# Designing a nanobody against a DUF6292 domain-containing protein

The target is a DUF6292 domain-containing protein from Actinoplanes.

Target sequence: MTPWEYLRAVAEALEAAGVAVADWRADDDEGWIPFDRARPSAVTWDYDQAGLGWSAQTGWYLLLITSPGRRVSRPLPATATAEPSVVVAAVLDCR

Starting nanobody, numbered sequentially along the chain: EVQLVESGGGVVQPGGSLRLSCVASRITVEDSMIAWYRQTPGNQRDWLATINPLGTLSYADSVKGRFTVSRDNAKNTVYLQMNSLRPEDTALYYCRDFIYNYWGQGTLVTVSS

The two are predicted to dock like this:
């Protein structure tokens, strides 16, 4: 499974669980799934931008951005090869 | 409007070094995922290296040990230090903001004797 296919699977699993996502992108070692703030979602954050980062080296992390130069990044308990359902559970637990 | 501007390209002999710069405006590189790519004629863009918001550095096998990414948050700039350059490193080099999906216009590197 390519990183592109893997992030697609995670994005689809998030939507199926009621987590609104806006897009997804992946390259060989890095990926990004932005949350969609324009739709109702099972998770929301009081931030200007939010989404999931993925690194082939370190796994999944939550990124929350309030303004240029201000961010919060939180590693999630999901490895780089975690099943999509594991990633979804980790996101829902951060509610 | 977000802009990324690459600079530092030029002509260098094999074994030489160059440092490329990617200056960003209207986004903060510290909270962005910035990646470097290169493209040779007739080929797709190849990923080279990434720095992510956690500060994690990733490199393609083809450049590992020769290229180094760094970030200067005060100047809102990401660098690509290229050492031990080879003729096959000749390419147009781009930076990309992965979070907002913006690309620079590229800077040309030519490695030739």
């Amino acid at each position: 499974m390519t990183p592109w296919e893997y992030l697609r699977a995670v994005a689809e699993a998030l939507e199926a669980a009621g987590v609104a996502v806006a897009d997804w992108r992946a390259d060989d070692d890095e990926g990004w799934i932005p949350f969609d703030r324009a739709r109702p979602s099972a998770v929301t954050w009081d931030y200007d931008q939010a989404g999931l980062g993925w690194s082939a080296q370190t796994g999944w992390y939550l990124l929350l951005i309030t303004s240029p130069g201000r961010r919060v990044s939180r590693p999630l308990p999901a490895t780089a090869t975690a099943e999509p359902s594991v990633v979804v559970a980790a996101v829902l637990d951060c509610r | 409007e977000v802009q990324l501007v690459e600079s530092g390209g030029g002509v260098v002999q094999p074994g030489g070094s160059l440092r490329l710069s990617c200056v960003a405006s209207r986004i903060t590189v510290e909270d962005s995922m910035i990646a470097w790519y290169r493209q040779t004629p007739g080929n797709q863009r190849d990923w080279l290296a990434t720095i992510n918001p956690l500060g994690t550095l990733s490199y393609a096998d083809s450049v590992k040990g020769r290229f180094t990414v760094s970030r200067d948050n005060a100047k809102n700039t990401v660098y690509l230090q290229m050492n031990s350059l080879r003729p096959e490193d000749t390419a147009l080099y781009y930076c990309r903001d992965f979070i907002y999906n913006y690309w620079g216009q590229g800077t040309l590197v030519t490695v030739s004797s």

None of the binders described here has been made or tested; the structures and the binding effects alike are computed predictions.

## Trial 1: leucine 54 to isoleucine

The first mutation is leucine 54 to isoleucine, in CDR2. In the starting design, Leu54 rests against the target's Tyr61 and Ser73.

Outcome for leucine 54 to isoleucine: the binder is predicted to be tighter than the starting design. Ile54 keeps Tyr61 but loses Ser73, while the binder's Asp31 gains contact with the target's Ile65. The two side chains are equally greasy and equal in size, so the benefit probably comes from a small change of shape, though the contacts alone don't settle it. The mutation is carried forward, and the result becomes the working design.

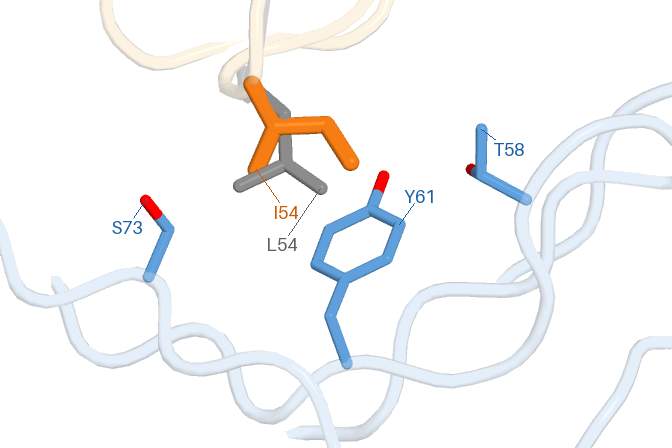
Close-up of leucine 54 to isoleucine, with the old side chain in gray, the new one in orange and the target's Thr58, Tyr61 and Ser73 in blue. Throughout, dashed lines are the polar contacts of just the one model drawn; only those that persist from model to model count as bonds in the text.

## Trial 2: asparagine 52 to serine

Next comes asparagine 52 to serine, also in CDR2. Asn52 makes a hydrogen bond to the target's Glu30.

Asparagine 52 to serine yields a binder that, compared to the working design, is predicted to grip the target less firmly. Ser52 touches the target's Trp32 instead of bonding to Glu30, and the whole binder settles into a different pose. Serine is polar too, but shorter, so it may simply not reach Glu30 from the original position. The working design keeps Asn52.

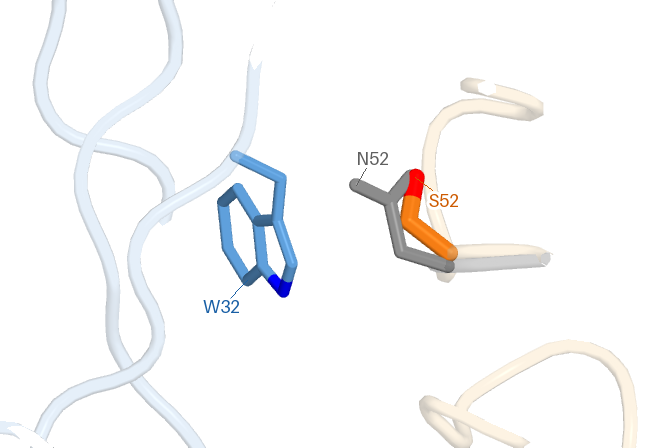
Close-up of asparagine 52 to serine, with the old binder laid onto the new pose and the target's Trp32 shown.

## Trial 3: leucine 57 to isoleucine, with isoleucine 99 to valine

This trial makes two mutations at once: leucine 57 to isoleucine in CDR2 and isoleucine 99 to valine in CDR3. Leu57 forms a backbone hydrogen bond to the target's Gln57. Ile99 forms one to the target's Arg25, and its side chain lies against Trp32 and Gln49.

Together, leucine 57 to isoleucine and isoleucine 99 to valine are predicted to weaken binding. Ile57 loses its hydrogen bond and is left with only a marginal contact with Gln57, while Val99 keeps all of Ile99's contacts. Valine is smaller than isoleucine and may fill its space less well, but the two mutations can't be separated here. Neither is kept.

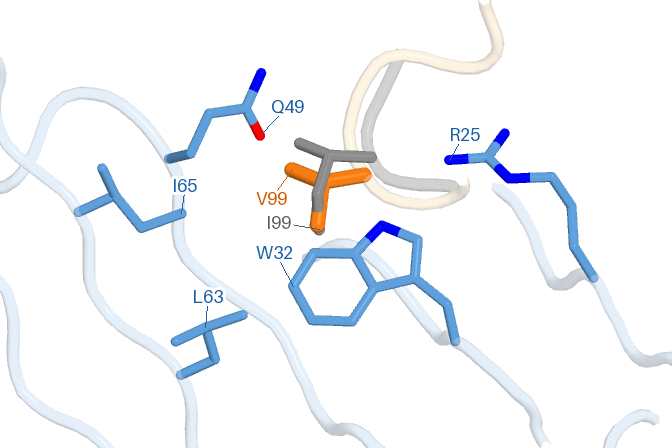
Close-up of isoleucine 99 to valine, near the target's Arg25, Trp32, Gln49, Leu63 and Ile65.

## Trial 4: aspartate 31 to phenylalanine

In CDR1, the mutation is aspartate 31 to phenylalanine. Asp31 forms a salt bridge with the target's Arg71 and also touches Ile65.

Outcome for aspartate 31 to phenylalanine: the binder is predicted to be much looser than the working design. The model no longer finds a dependable way to place the binder, so there are no new contacts to read. A likely reason is that phenylalanine has no charge to offer Arg71 and is much bulkier than aspartate. Asp31 stays.

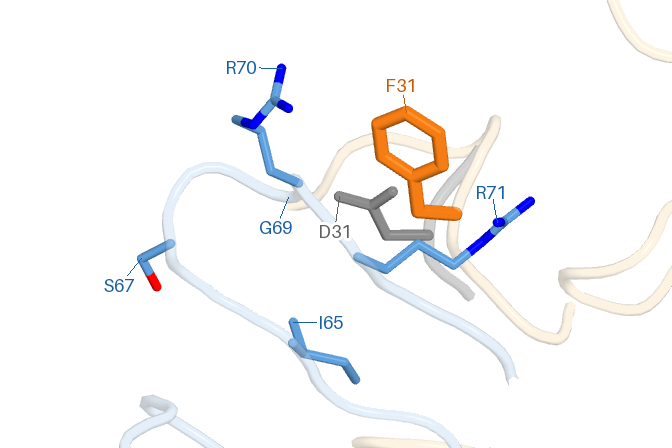
Close-up of aspartate 31 to phenylalanine, near the target's Ile65, Ser67, Gly69, Arg70 and Arg71.

## Trial 5: isoleucine 99 to leucine

Isoleucine 99 to leucine returns to CDR3. As before, Ile99 bonds through its backbone to the target's Arg25 and sits against Trp32 and Gln49.

Isoleucine 99 to leucine yields a binder that, compared to the working design, is predicted to grip the target less firmly. Leu99 keeps the bond to Arg25 and the contact with Trp32, but trades Gln49 for Leu63 and Arg71. Elsewhere, the binder's Glu30 and Pro53 lose their backbone hydrogen bonds to Arg71 and Asp31 loses Ile65, while Thr28 gains a bond to the backbone of Gly69. Leucine matches isoleucine in size and greasiness, so shape seems to matter here. Ile99 stays.

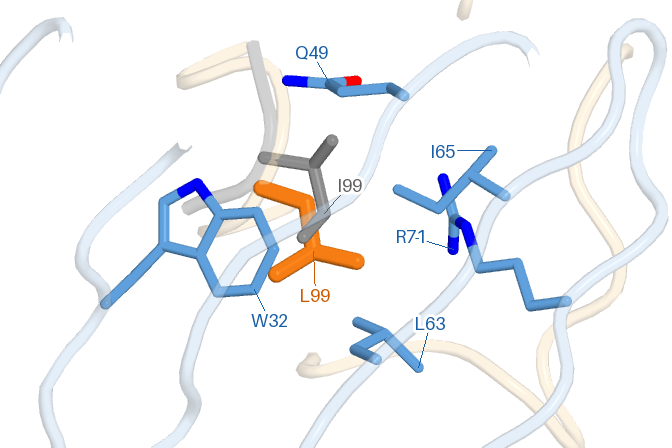
Close-up of isoleucine 99 to leucine, near the target's Trp32, Gln49, Leu63, Ile65 and Arg71.

## Trial 6: arginine 96 to serine

The mutation is arginine 96 to serine, at the start of CDR3. Arg96 lies close to the target's Arg25, a pairing of two positive charges that looks unfavorable.

Arginine 96 to serine is predicted to weaken binding severely. The model can't settle on a trustworthy pose for the variant. Removing a like-charge clash might have been expected to help, and the contacts don't explain why it doesn't. The working design keeps Arg96.

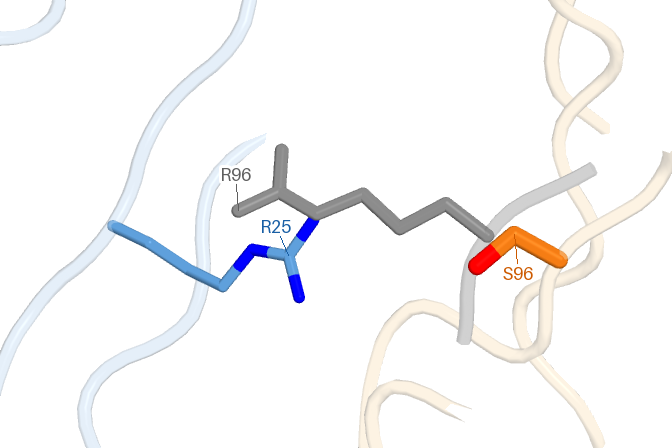
Close-up of arginine 96 to serine, near the target's Arg25.

## Trial 7: arginine 96 to isoleucine

The same position now receives a greasy side chain: arginine 96 to isoleucine. The residue being replaced is again the arginine near the target's Arg25.

Outcome for arginine 96 to isoleucine: the binder is predicted to be much looser than the working design. Once more, no reliable placement emerges. Serine is small and polar, isoleucine larger and greasy, yet both fail in the predictions. What they share is the loss of arginine's length and charge, which may serve some purpose that its target contacts don't reveal. Arg96 stays.

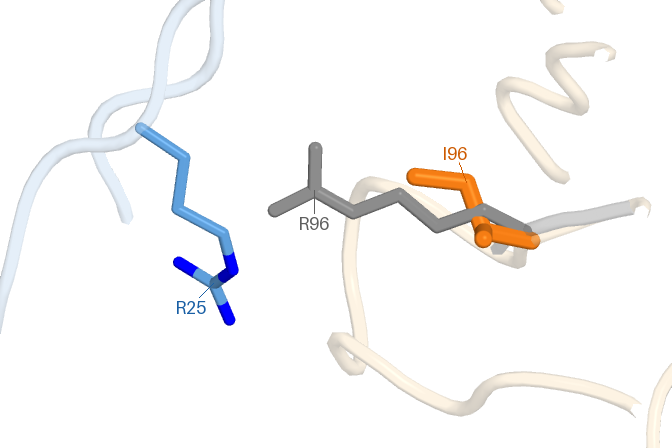
Close-up of arginine 96 to isoleucine, with the variant laid onto the earlier design's pose and the target's Arg25 shown.

## Trial 8: asparagine 101 to threonine

Further along CDR3, the mutation is asparagine 101 to threonine. Asn101 rests against the target's Arg25.

Asparagine 101 to threonine yields a binder that, compared to the working design, is predicted to grip the target far less firmly. The predicted complex loses its definition, leaving no new contact to interpret. Threonine is polar as well but lacks asparagine's amide group, which may be what this spot needs. Asn101 stays.

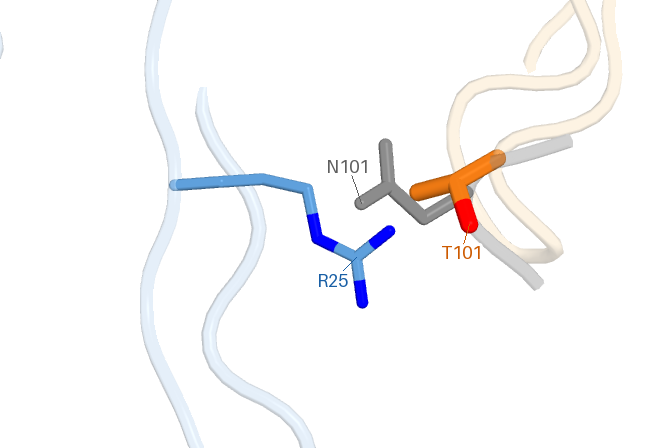
Close-up of asparagine 101 to threonine, near the target's Arg25.

## Trial 9: leucine 57 to alanine, with phenylalanine 98 to proline

Two mutations come together: leucine 57 to alanine in CDR2 and phenylalanine 98 to proline in CDR3. Leu57 has its backbone hydrogen bond to the target's Gln57. Phe98 has one to Arg25, and its side chain touches Arg25, Ala26 and Asp27.

The pair, leucine 57 to alanine and phenylalanine 98 to proline, is predicted to weaken binding severely. The model offers no pose worth trusting. Proline's backbone has no hydrogen to donate and is unusually rigid, so it is a plausible culprit, but alanine's share can't be ruled out. Both mutations are dropped.

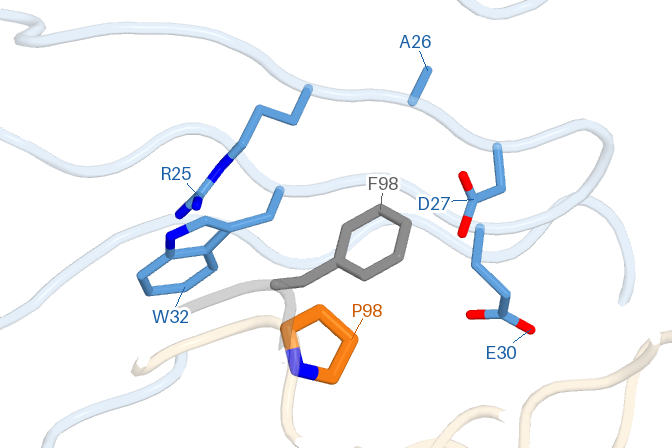
Close-up of phenylalanine 98 to proline, near the target's Arg25, Ala26, Asp27, Glu30 and Trp32.

## Trial 10: isoleucine 99 to phenylalanine

Isoleucine 99 to phenylalanine puts an aromatic ring where Ile99 meets the target's Trp32 and Gln49 and bonds through its backbone to Arg25.

Outcome for isoleucine 99 to phenylalanine: the binder is predicted to be much looser than the working design. The binder's position on the target becomes uncertain. Phenylalanine is greasy like isoleucine but larger, so it may be too big for the space. Ile99 stays.

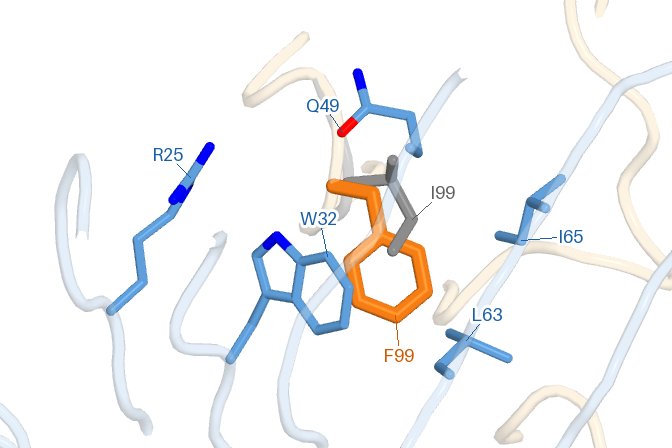
Close-up of isoleucine 99 to phenylalanine, with the variant laid onto the earlier design's pose and the target's Arg25, Trp32, Gln49, Leu63 and Ile65 shown.

## Trial 11: asparagine 52 to tryptophan

Asparagine 52 to tryptophan revisits the CDR2 residue that hydrogen-bonds to the target's Glu30.

Asparagine 52 to tryptophan yields a binder that, compared to the working design, is predicted to grip the target far less firmly. No convincing pose remains. Tryptophan is far bulkier than asparagine and mostly greasy, a poor substitute beside a charged glutamate. Asn52 stays.

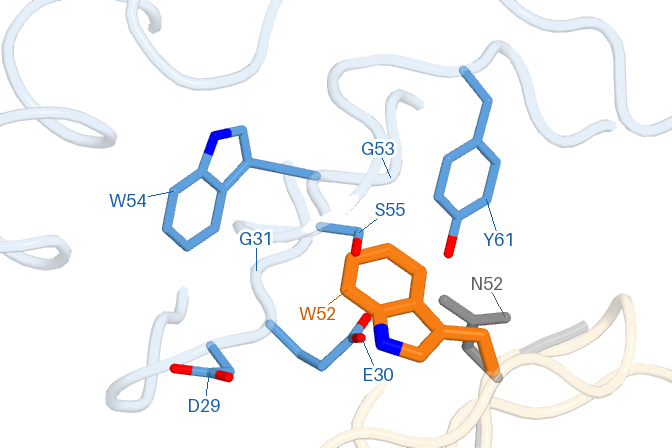
Close-up of asparagine 52 to tryptophan, with the variant laid onto the earlier design's pose and target residues including Asp29, Glu30, Gly31 and Tyr61 shown.

## Trial 12: leucine 57 to isoleucine, with phenylalanine 98 to methionine

Leucine 57 to isoleucine is tried again, now with phenylalanine 98 to methionine. Leu57 bonds through its backbone to the target's Gln57; Phe98 does the same to Arg25 and also touches Arg25, Ala26 and Asp27 with its side chain.

Together, leucine 57 to isoleucine and phenylalanine 98 to methionine are predicted to improve binding greatly. Both backbone hydrogen bonds survive, though Met98 touches only Arg25. The binder's Met33 gains the target's Gly31 and Ser58 gains contact with Glu30, while Asp31 loses Ile65 and Trp47 loses a hydrogen bond to Asp27. Methionine is greasy but more flexible than phenylalanine, which may let the loop settle better; how the credit divides is unknown. Both mutations join the working design.

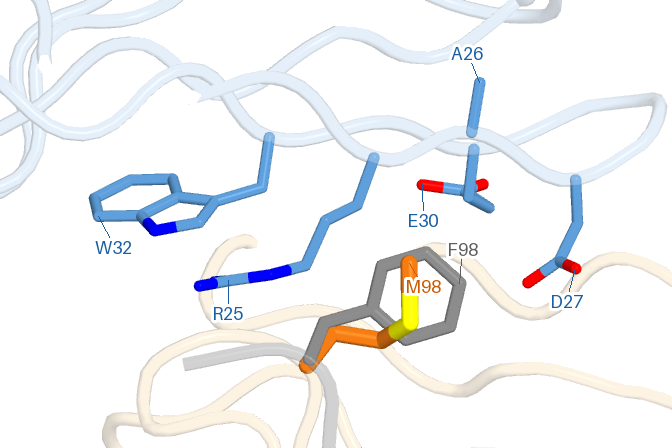
Close-up of phenylalanine 98 to methionine, near the target's Arg25, Ala26, Asp27, Glu30 and Trp32.

## Trial 13: arginine 26 to glycine

In CDR1, the mutation is arginine 26 to glycine. Arg26 makes only a fleeting contact with the target's Ser67.

Outcome for arginine 26 to glycine: the binder is predicted to be on par with the working design. Gly26 has no lasting contact with the target. That fits a side chain which was contributing little to begin with. The mutation isn't adopted, so Arg26 stays.

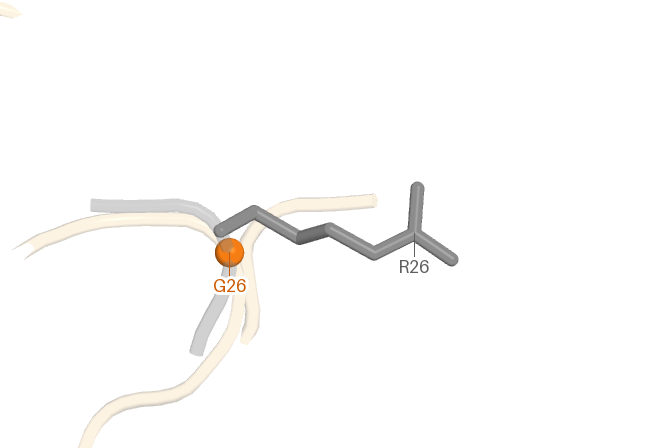
Close-up of arginine 26 to glycine, where no target residue is close enough to be drawn.

## Trial 14: aspartate 31 to asparagine

Aspartate 31 to asparagine removes the charge from the CDR1 residue that forms a salt bridge with the target's Arg71, while barely altering its size.

Aspartate 31 to asparagine yields a binder that, compared to the working design, is predicted to grip the target just as firmly. Asn31 still touches Arg71, and its side chain gains a hydrogen bond to the backbone of the target's Pro68. That new bond may make up for the lost salt bridge. With no predicted gain, Asp31 stays.

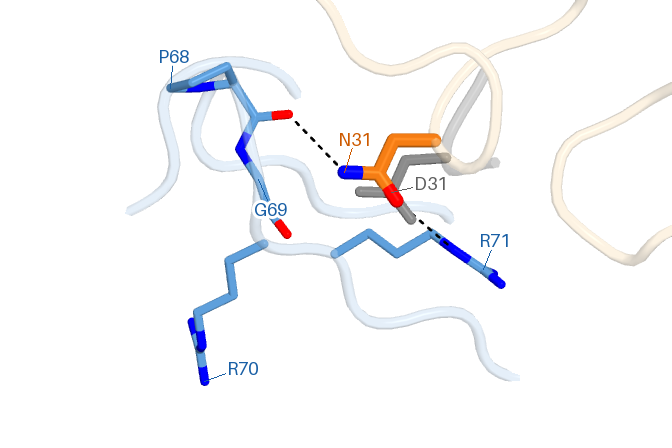
Close-up of aspartate 31 to asparagine, near the target's Pro68, Gly69, Arg70 and Arg71.

## Trial 15: proline 53 to leucine

In CDR2, the mutation is proline 53 to leucine. Pro53 touches the target's Tyr61 and Leu63 and forms a backbone hydrogen bond to Arg71.

Proline 53 to leucine is predicted to weaken binding severely. Leu53 keeps Leu63 and the bond to Arg71 but loses Tyr61. Around the target's Asp27, the binder's Tyr37 lets go entirely, while Trp47 and Thr50 each gain a hydrogen bond to it; Met98 also picks up Ala26. Leucine is bulkier and more flexible than proline, which may unsettle this snug contact. Pro53 stays.

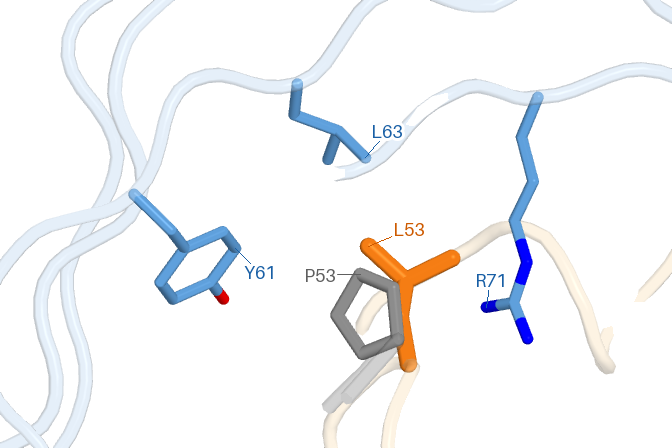
Close-up of proline 53 to leucine, near the target's Tyr61, Leu63 and Arg71.

## Trial 16: tyrosine 100 to leucine

Tyrosine 100 to leucine falls in CDR3, where Tyr100 lies against the target's Gln49.

Outcome for tyrosine 100 to leucine: the binder is predicted to be tighter than the working design. Leu100 makes the same contact with Gln49, so the contacts don't explain the gain. A smaller side chain without a hydroxyl group may simply be easier to accommodate. The mutation is carried forward.

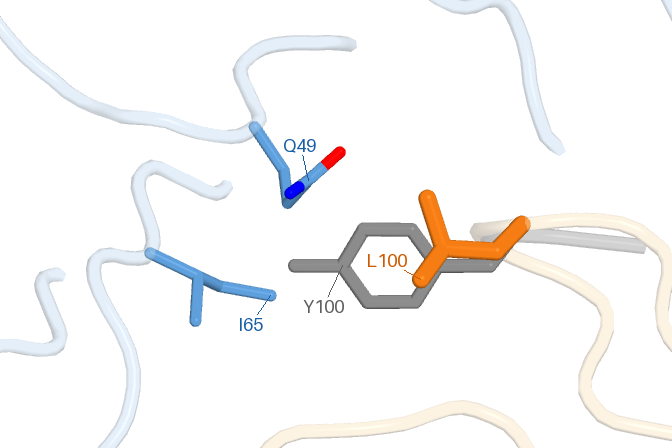
Close-up of tyrosine 100 to leucine, near the target's Gln49 and Ile65.

## Trial 17: methionine 33 to aspartate

In CDR1, the mutation is methionine 33 to aspartate. Met33 rests against the target's Gly31 and Trp32.

Methionine 33 to aspartate yields a binder that, compared to the working design, is predicted to grip the target far less firmly. Asp33 forms a hydrogen bond to Trp32 and touches Pro34, but the binder shifts to a different pose. A negative charge is likely a poor replacement for a greasy side chain beside tryptophan. Met33 stays.

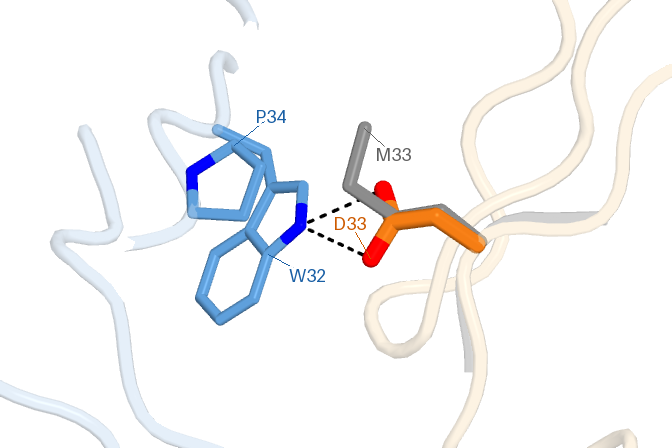
Close-up of methionine 33 to aspartate, with the old binder laid onto the new pose and the target's Trp32 and Pro34 shown.

## Trial 18: isoleucine 99 to asparagine

Isoleucine 99 to asparagine places a polar side chain in CDR3. In the working design, Ile99 has backbone hydrogen bonds to the target's Arg25 and Trp32, and its side chain touches Trp32 and Gln49.

Isoleucine 99 to asparagine is predicted to weaken binding severely. Asn99 keeps both backbone bonds and Trp32 and adds a hydrogen bond to Arg71, but loses Gln49; the binder's Met33 also loses Trp32. The extra bond probably doesn't repay the cost of putting a polar group in a greasy spot. Ile99 stays.

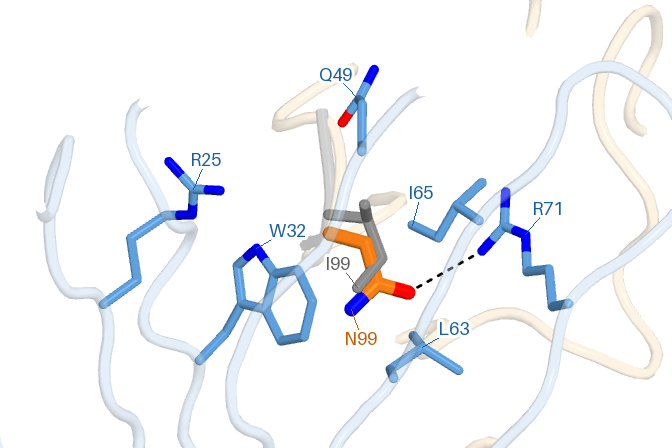
Close-up of isoleucine 99 to asparagine, near the target's Arg25, Trp32, Gln49, Leu63, Ile65 and Arg71.

## The best design

The best design carries four changes from the start: isoleucine at 54 and 57, methionine at 98 and leucine at 100. It is predicted to bind far more tightly than the starting nanobody.

Final sequence: EVQLVESGGGVVQPGGSLRLSCVASRITVEDSMIAWYRQTPGNQRDWLATINPIGTISYADSVKGRFTVSRDNAKNTVYLQMNSLRPEDTALYYCRDMILNYWGQGTLVTVSS

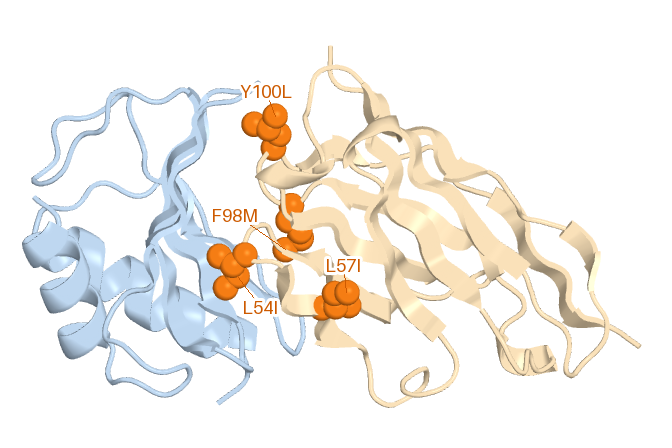
The whole final complex, with the target in pale blue, the binder in pale orange and the side chains that differ from the start as orange spheres.

## What this target wants from a binder

The predictions favor a greasy CDR3 tip against the target's Trp32 and Gln49. Position 99 wants isoleucine: leucine, phenylalanine and asparagine all lose, as does valine, though valine was tested only alongside another mutation. Leucine suits position 100. Met33 supports the same patch from CDR1, where a negative charge is best avoided.

In CDR2, Asn52 should stay to reach the target's Glu30; a shorter serine and a bulky tryptophan both do worse. Proline at 53 and isoleucine at 54 suit the surface around Tyr61. At position 31, facing Arg71, a small polar side chain works with or without a charge, while a large aromatic one does not.

Near the target's Arg25, Arg96 and Asn101 are best left alone, even though the reason for Arg96 is unclear. Methionine at 98 and isoleucine at 57 do well as a pair, but their separate merits remain untested, and the failure of proline at 98 came with alanine at 57. Position 26 appears free to vary.